The target is a lasso peptide biosynthesis PqqD family chaperone from Gammaproteobacteria, or possibly one domain of it.

Target sequence: MLNINKTIKRTEGIVEVVIDGELVMMSIENGAYYGLDTVASRVWELIEKPQTIKAICEQLLEEFDVTKEQCLEDIFTFLNSMDEQKVIDIVN

Starting binder sequence: SRKEAYKKLTKVLQPVFKPFVKRERKKRKEEGEEEPEKKYKGFTEYPPSMPSHTELYRDYVAALKEAGLPELIKLIEEPYEKMMKAYAEAAMQ

Backbone model:
């Protein structure tokens, strides 16, 4: 279960490219590839090194015109998707 | 280490993956396929077809050999073989 104190890091073995402004990634382990929109791509960039969900949200609030409540809701939804597809690791 | 091996692997495979994604998107447009439905906002899954997966794997192997890293092929071989078994099992139904 995710909460703001969890640390998110990239799973190893993810091949990524940018095409037409969209980040596309493939998991070597599962063979599927995934597309990320602008906000999701920014989250991926922020976790180049491990980051807490709190830190991710704080950075997104500086860059996007959203409320804290909406930002957290979107981040949790997105990170749960990435966790289900095994493209991130939850640490702690 | 496994982490360092994966870093080398992804670096070599990225230039192969990029043109592959471009080709697959072009194919979908030409065939009139709809974009995959998003499971969640911002995150869309695009599984490759069997012929496309074989093409990608072959190109990955070639790139690793050219980069002088044939020992890393083992890291992509098992996932590829699992996928090929799944395709074969589906075709036998």
């Amino acid at each position: 279960m995710l909460n703001i104190n969890k640390t998110i890091k990239r799973t190893e073995g993810i091949v990524e490219v940018v095409i037409d402004g969209e980040l596309v990634m493939m998991s070597i382990e599962n063979g599927a590839y995934y597309g990320l929109d602008t906000v999701a791509s920014r989250v991926w960039e922020l976790i180049e090194k491990p980051q807490t969900i709190k830190a991710i949200c704080e950075q997104l609030l500086e860059e996007f015109d959203v409320t804290k409540e909406q930002c957290l809701e979107d981040i949790f939804t997105f990170l749960n998707s990435m966790d289900e597809q095994k493209v991130i690791d939850i640490v702690n | 280490s496994r982490k360092e091996a994966y870093k080398k692997l992804t670096k070599v495979l990225q230039p192969v993956f990029k043109p592959f994604v471009k080709r697959e998107r072009k194919k979908r447009k030409e065939e009139g396929e709809e974009e995959p439905e998003k499971k969640y906002k911002g995150f869309t899954e695009y599984p490759p077809s069997m012929p496309s997966h074989t093409e990608l794997y072959r190109d990955y192997v070639a790139a690793l050999k050219e980069a002088g890293l044939p020992e890393l092929i083992k890291l992509i071989e098992e996932p590829y073989e699992k996928m090929m078994k799944a395709y074969a099992e589906a075709a036998m139904q």

All structures and binding changes reported here are computational predictions, and none has been measured.

## Step 1: Q14Y/P48H

In the binder's first helix, Q14 hydrogen-bonds to the backbone of target E16 and rests on V17, while the binder's loop residue P48 lies against target Y33. In the computational screen, Q14Y/P48H is predicted to weaken binding, so the starting design remains the running best. H48 still meets target Y33, and Y14 covers target V15, E16 and V17 without the hydrogen bond. Losing that bond may matter, although neither change is tested alone.

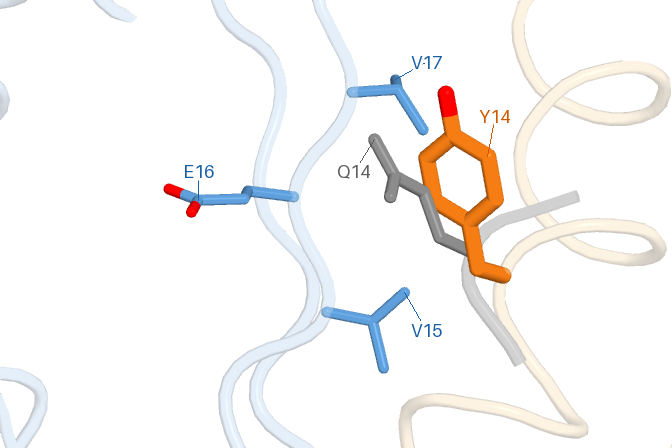
Q14Y beside target V15, E16 and V17, with the old side chain in gray, the new one in orange and target residues in blue. Each close-up shows one of several predicted models, with close polar atoms joined by dashes; the text goes by what most predictions agree on, which may be fewer bonds.

## Step 2: K3E/F43Y

Binder K3, in the first helix, touches target E12. F43, on the binder's second strand, nestles among target Y34, L36, F78, S81, M82 and Q85. Modelled with K3E/F43Y, the binder holds the target about as well as before, and the pair is not kept. E3 brings a like charge near target E12, while Y43 retains the phenylalanine's contacts except Q85. Preserving the aromatic ring plausibly preserves the fit.

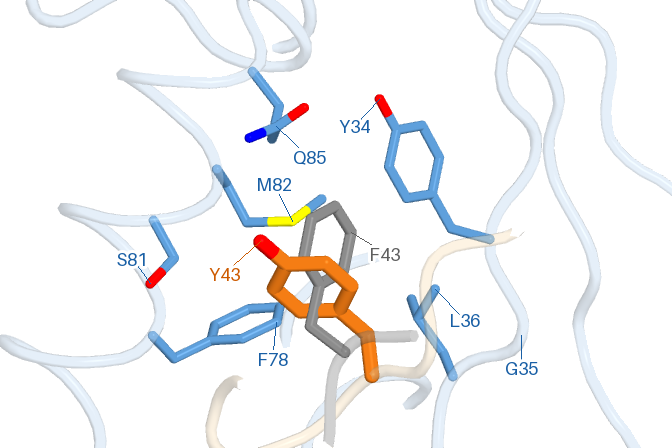
F43Y among target Y34, L36, F78, S81, M82 and Q85.

## Step 3: G42L

Binder G42, in the loop before the second strand, forms a backbone hydrogen bond with target D37. Once G42L is introduced, the predicted interaction stays about the same, as does the running best. Leucine reaches target V39, A40, D74 and F78, but the bond disappears, so the added packing may simply offset the loss.

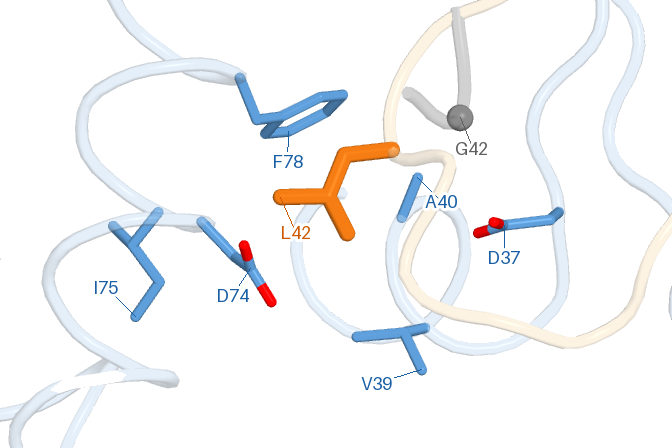
G42L near target D37, V39, A40, D74 and F78.

## Step 4: F17L/M83R

F17, in the binder's first helix, spreads across target V15, V17, V24, M25, M26 and Y33. M83, in its third helix, only grazes target N30. Where F17L/M83R is made, predicted affinity climbs sharply, and this design becomes the running best.

L17 touches just V17 and Y33 on the target, while R83 hydrogen-bonds to the backbone of target N30 and lies along G31 and A32. Binder R25 also gains a bond to the backbone of target I19. Arginine may anchor the target loop, and the smaller leucine may let the helix settle, but their contributions cannot be separated.

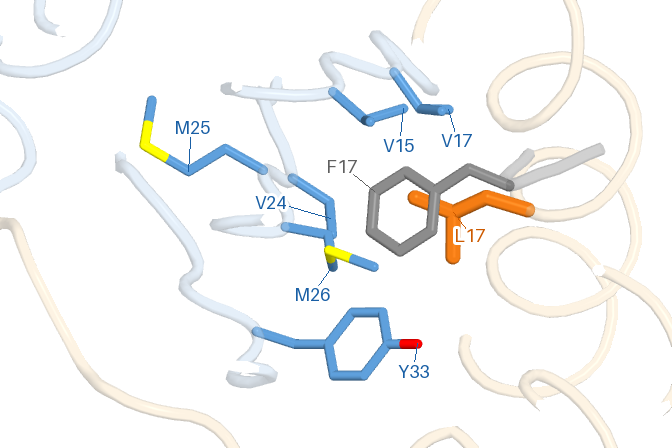
F17L against target V15, V17, V24, M25, M26 and Y33.

## Step 5: F43L/E45V

Both positions lie on the binder's second strand, where F43 now contacts target Y34, L36, S81, M82 and Q85, and E45 leans on target Y34. The modelled interface for F43L/E45V is far worse than that of the running best, and the pair is dropped. L43 picks up target F78 but loses L36 and Q85, while V45 touches target Y34 and Q85. Leucine may fill the pocket less well than a ring, though removing the glutamate could also contribute.

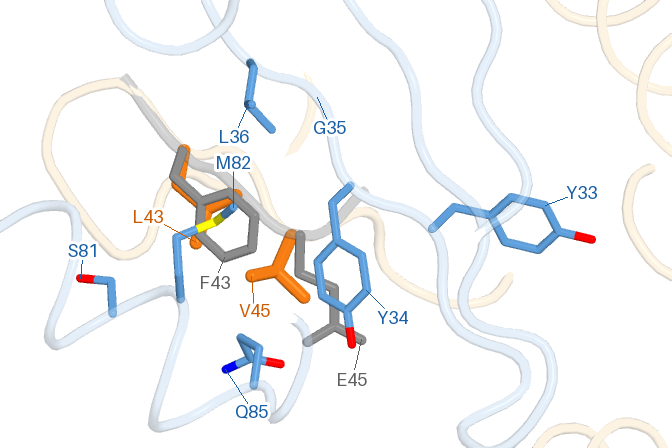
F43L/E45V beside target Y33, Y34, L36, S81, M82 and Q85.

## Step 6: K39P

K39, on the binder's first strand, has no consistent contact with the target. The screen predicts that K39P leaves binding essentially unchanged, and it is not adopted. Proline makes no lasting contact either, which probably explains the indifference.

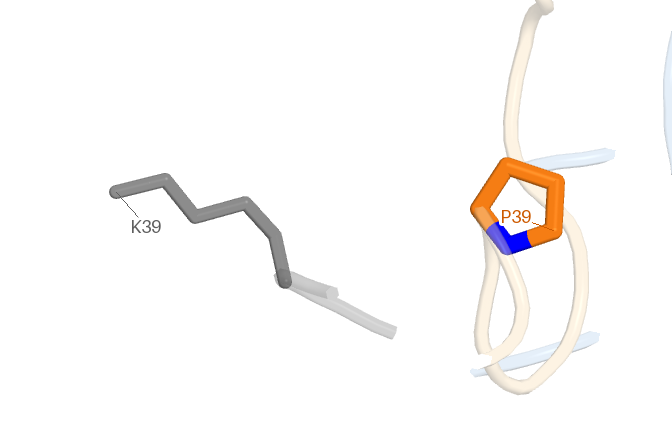
K39P, with the old binder laid onto the new pose and no target residue close enough to draw.

## Step 7: T44N/R83L

Binder T44 pairs its strand backbone with target G35, and binder R83 bonds to the backbone of target N30 while touching G31 and A32. T44N/R83L in the binder weakens computed binding, so the running best stands. N44 keeps the backbone pairing, but L83 merely brushes target G31. Leucine has no side-chain hydrogen-bond donor, making the lost loop anchor a plausible cause, although asparagine also tends to favor strands less than threonine does.

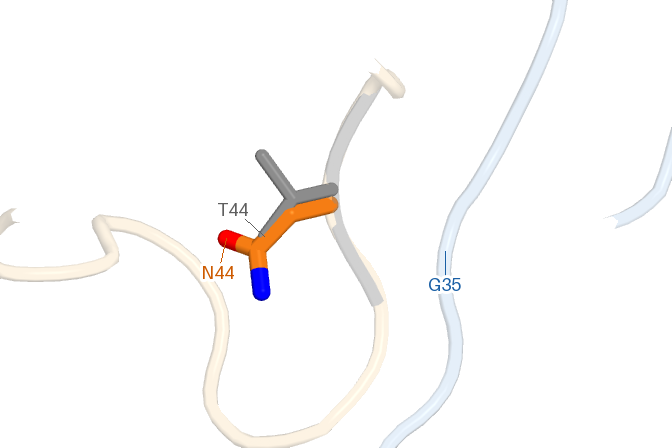
T44N next to target G35.

## Step 8: L17G/R25H

In the binder's first helix, L17 contacts target V17 and Y33, and R25 lies against target I19 and bonds to its backbone. With L17G/R25H introduced, the predicted interaction weakens greatly, and both changes are discarded. The binder shifts position, with G17 scarcely reaching target V17 and H25 meeting target E63 instead of I19. Glycine removes a hydrophobic side chain and tends to destabilize helices, while histidine lacks arginine's reach, so either could unseat the helix.

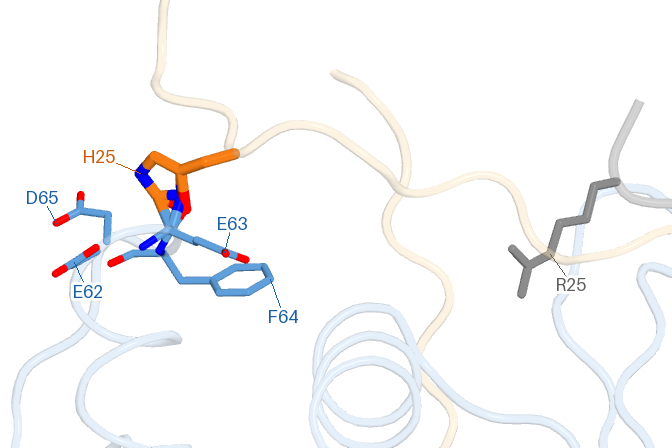
R25H near target E62, E63, F64 and D65, with the old binder laid onto the new pose.

## Step 9: Y60R

Y60, in the binder's second helix, rests on target M26 and hydrogen-bonds to Y33. With Y60R, expected affinity falls steeply, and tyrosine is retained. R60 still reaches target M26, but the bond to Y33 is gone, and binder L13 and L17 lose contact with target V15 and Y33, respectively. This lone change suggests that a flexible, charged side chain is a poor substitute for a ring on this largely hydrophobic surface.

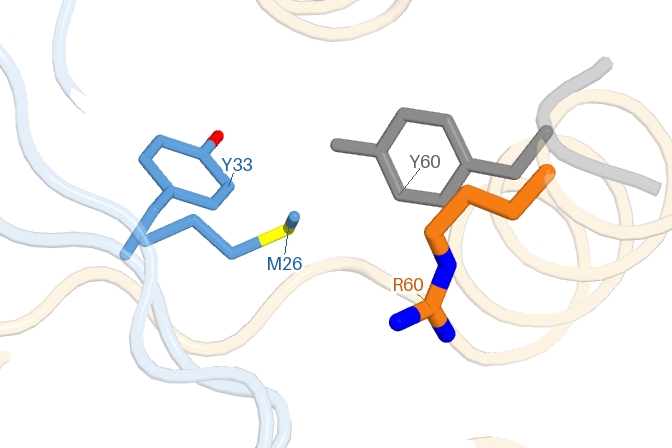
Y60R beside target M26 and Y33.

## Step 10: E30K/E45K

Binder E30, in the first helix, makes no persistent target contact, while binder E45 lies against target Y34. The predicted interface for E30K/E45K is worse than that of the running best, which stays in place. K30 remains out of contact and K45 still touches target Y34, so the contacts do not explain the decline.

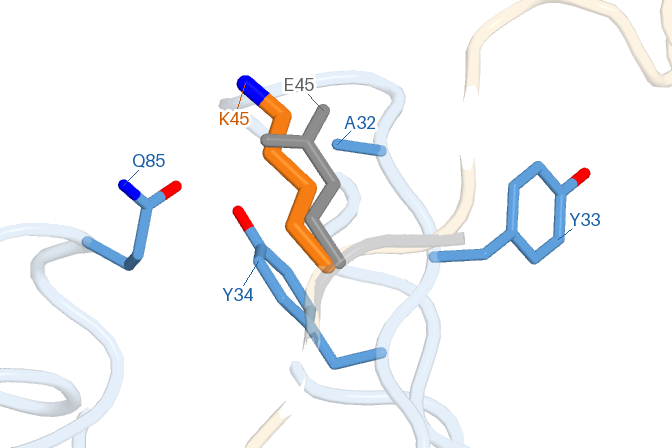
E45K near target A32, Y33, Y34 and Q85.

## Step 11: Q14H/L56F

In the running best, Q14 of the first helix touches target V15, and L56 of the second helix touches target Y33. The screen predicts much weaker binding for Q14H/L56F, and neither change is carried forward. H14 meets target V15 and V17, F56 contacts target M26 instead of Y33, and binder Y46 loses target V24. The new rings may disturb the surrounding packing, but the contacts do not show which is responsible.

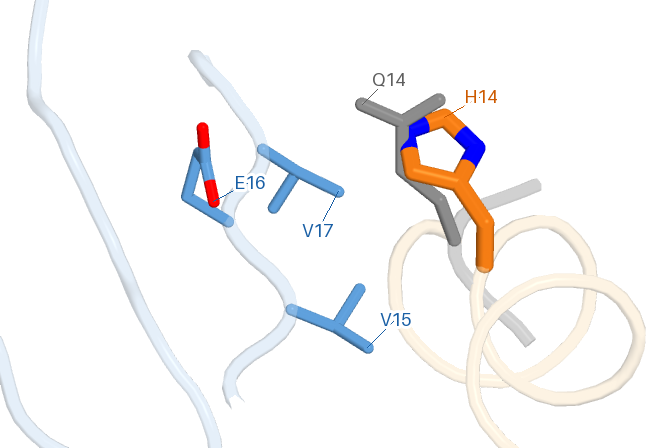
Q14H alongside target V15, E16 and V17.

## Step 12: Y46A/R83I

Y46, on the binder's second strand, pairs its backbone with target Y33 and contacts V24, Y33, Y34 and G35. Binder R83 holds the target loop from N30 to A32. Y46A/R83I in the binder reduces predicted binding, and the pair is set aside. A46 keeps the backbone bond but touches only target Y33, while I83 touches target G31 without a hydrogen bond. Both losses could matter, and the second echoes R83L.

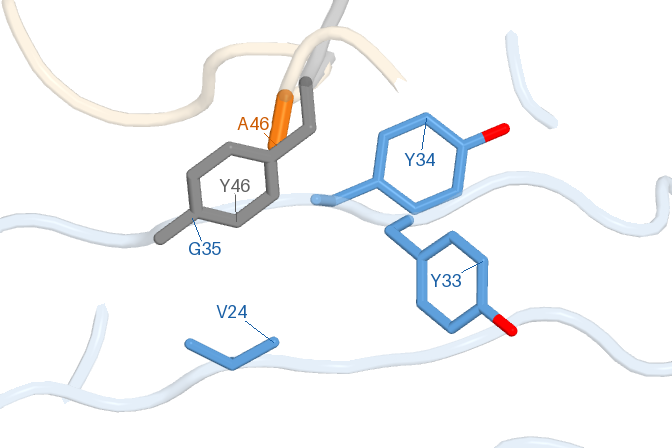
Y46A over target V24, Y33, Y34 and G35.

## Step 13: G42W/Y60I

Binder G42 makes its backbone bond with target D37, and binder Y60 engages target M26 and Y33. Once G42W/Y60I is in place, the modelled interaction becomes much weaker, leaving the running best as it is. W42 spreads over target D37, V39, A40, D74, I75 and F78 but gives up the bond, and I60 hardly reaches target M26. Since G42L was tolerated and Y60R was costly, losing the tyrosine is the likelier cause, though tryptophan's bulk cannot be ruled out.

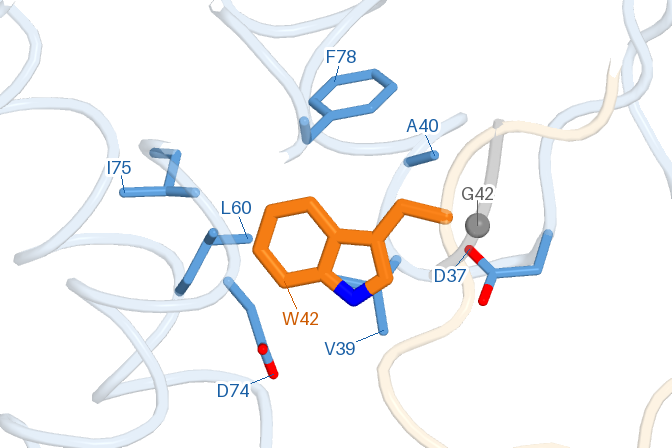
G42W among target D37, V39, A40, D74, I75 and F78.

## Step 14: T10Y/F43K

T10, in the binder's first helix, lightly touches target I14 and V15, while binder F43 occupies the pocket lined by target Y34, L36, S81, M82 and Q85. Where T10Y/F43K is made, computed affinity drops markedly, and the pair is not kept. Y10 rests on target V15, but K43 only skims target G35 and L36. A charged side chain probably suits this mostly nonpolar pocket poorly, although the effect of T10Y alone is unknown.

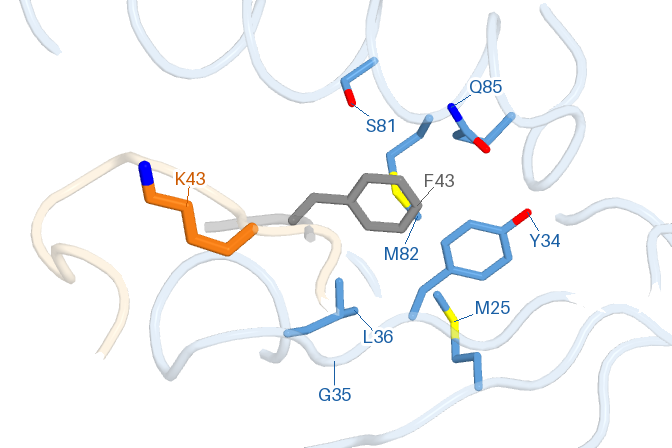
F43K near target Y34, G35, L36, S81, M82 and Q85.

## Step 15: R25K

Binder R25 contacts target I19 and donates a hydrogen bond to its backbone. The modelled interface for R25K is worse than that of the running best, so arginine stays. K25 touches target I19 and forms a salt bridge with E22, but the backbone bond is lost, as is the bond between binder Y60 and target Y33. Positive charge alone seems insufficient, perhaps because arginine offers more reach and more ways to hydrogen-bond.

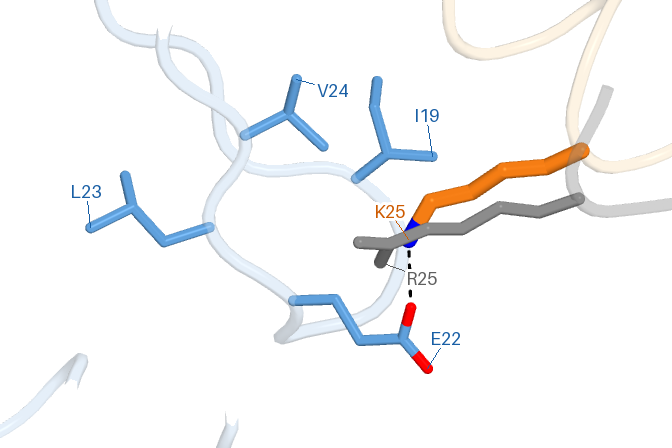
R25K beside target I19, E22, L23 and V24.

## Step 16: Y6M

Y6, early in the binder's first helix, lies against target E12, G13 and I28. In the screen, Y6M is predicted to make little difference to binding, and it is not taken forward. Methionine touches the same residues, suggesting that this position does not need a ring.

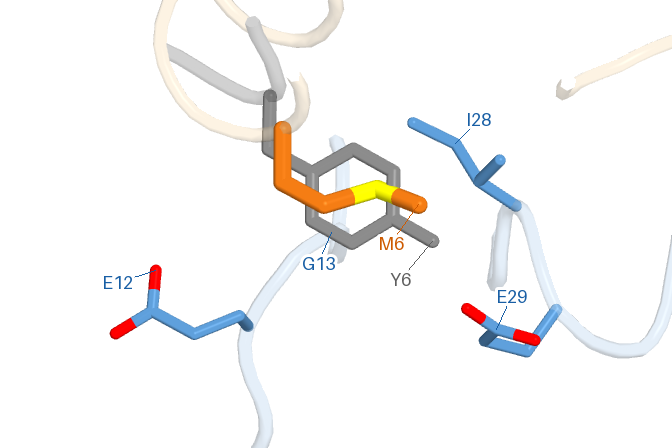
Y6M near target E12, G13, I28 and E29.

## Step 17: P48V

P48, in the loop after the binder's second strand, has no stable target contact in the running best. P48V in the binder strengthens predicted binding, and this design becomes the running best. V48 forms a backbone hydrogen bond with target G31 and sits against A32 and Y33. Proline lacks a backbone NH, so replacing it probably lets the strand pairing extend. Histidine also has that NH but formed no such bond alongside Q14Y, so valine's preference for strands may matter too.

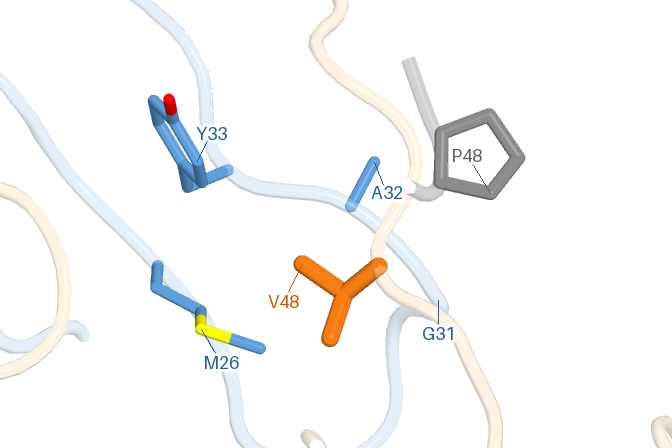
P48V beside target M26, G31, A32 and Y33.

## What the predictions favor

The best design overall carries F17L/P48V/M83R and is predicted to bind far better than the starting design, with a confidently modelled interface.

Final binder sequence: SRKEAYKKLTKVLQPVLKPFVKRERKKRKEEGEEEPEKKYKGFTEYPVSMPSHTELYRDYVAALKEAGLPELIKLIEEPYEKRMKAYAEAAMQ

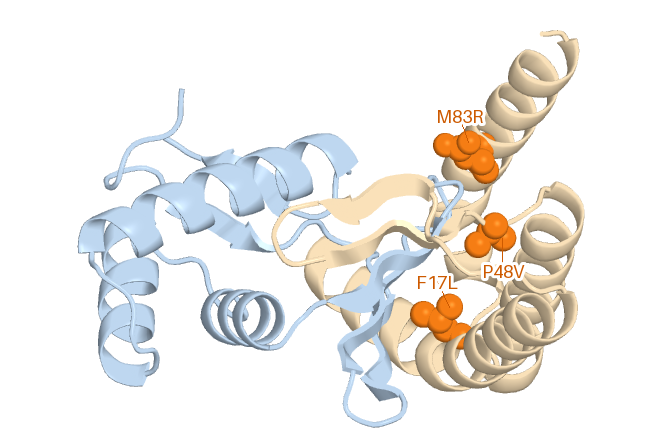
The final complex, with the target in pale blue, the binder in pale orange and side chains that differ from the start as orange spheres.

The predictions favor a binder that pairs its backbone with the target's, through binder G42, T44, Y46 and V48 to target D37, G35, Y33 and G31. Valine is preferred over proline at 48. Position 43 appears to need an aromatic ring for the pocket around target Y34, L36, F78 and M82.

On the binder's helices, the models favor a medium-sized hydrophobic residue at 17, facing target V15, V17 and M26, and tyrosine at 60, which ends up against target I28. Arginine is preferred at 25, near target I19 and E22, and at 83, where it bonds to the backbone of the target loop around E29 and N30. The support for positions 17, 43 and 83 comes only from paired changes.

Binder positions 6 and 39 tolerate the substitutions tried, and extra bulk at 42 brings no predicted gain. The clearest changes to avoid are arginine at 60 and lysine at 25. Paired changes also caution against leucine or lysine at 43, glycine at 17, alanine at 46, hydrophobic residues at 83, and replacing Q14 or E45.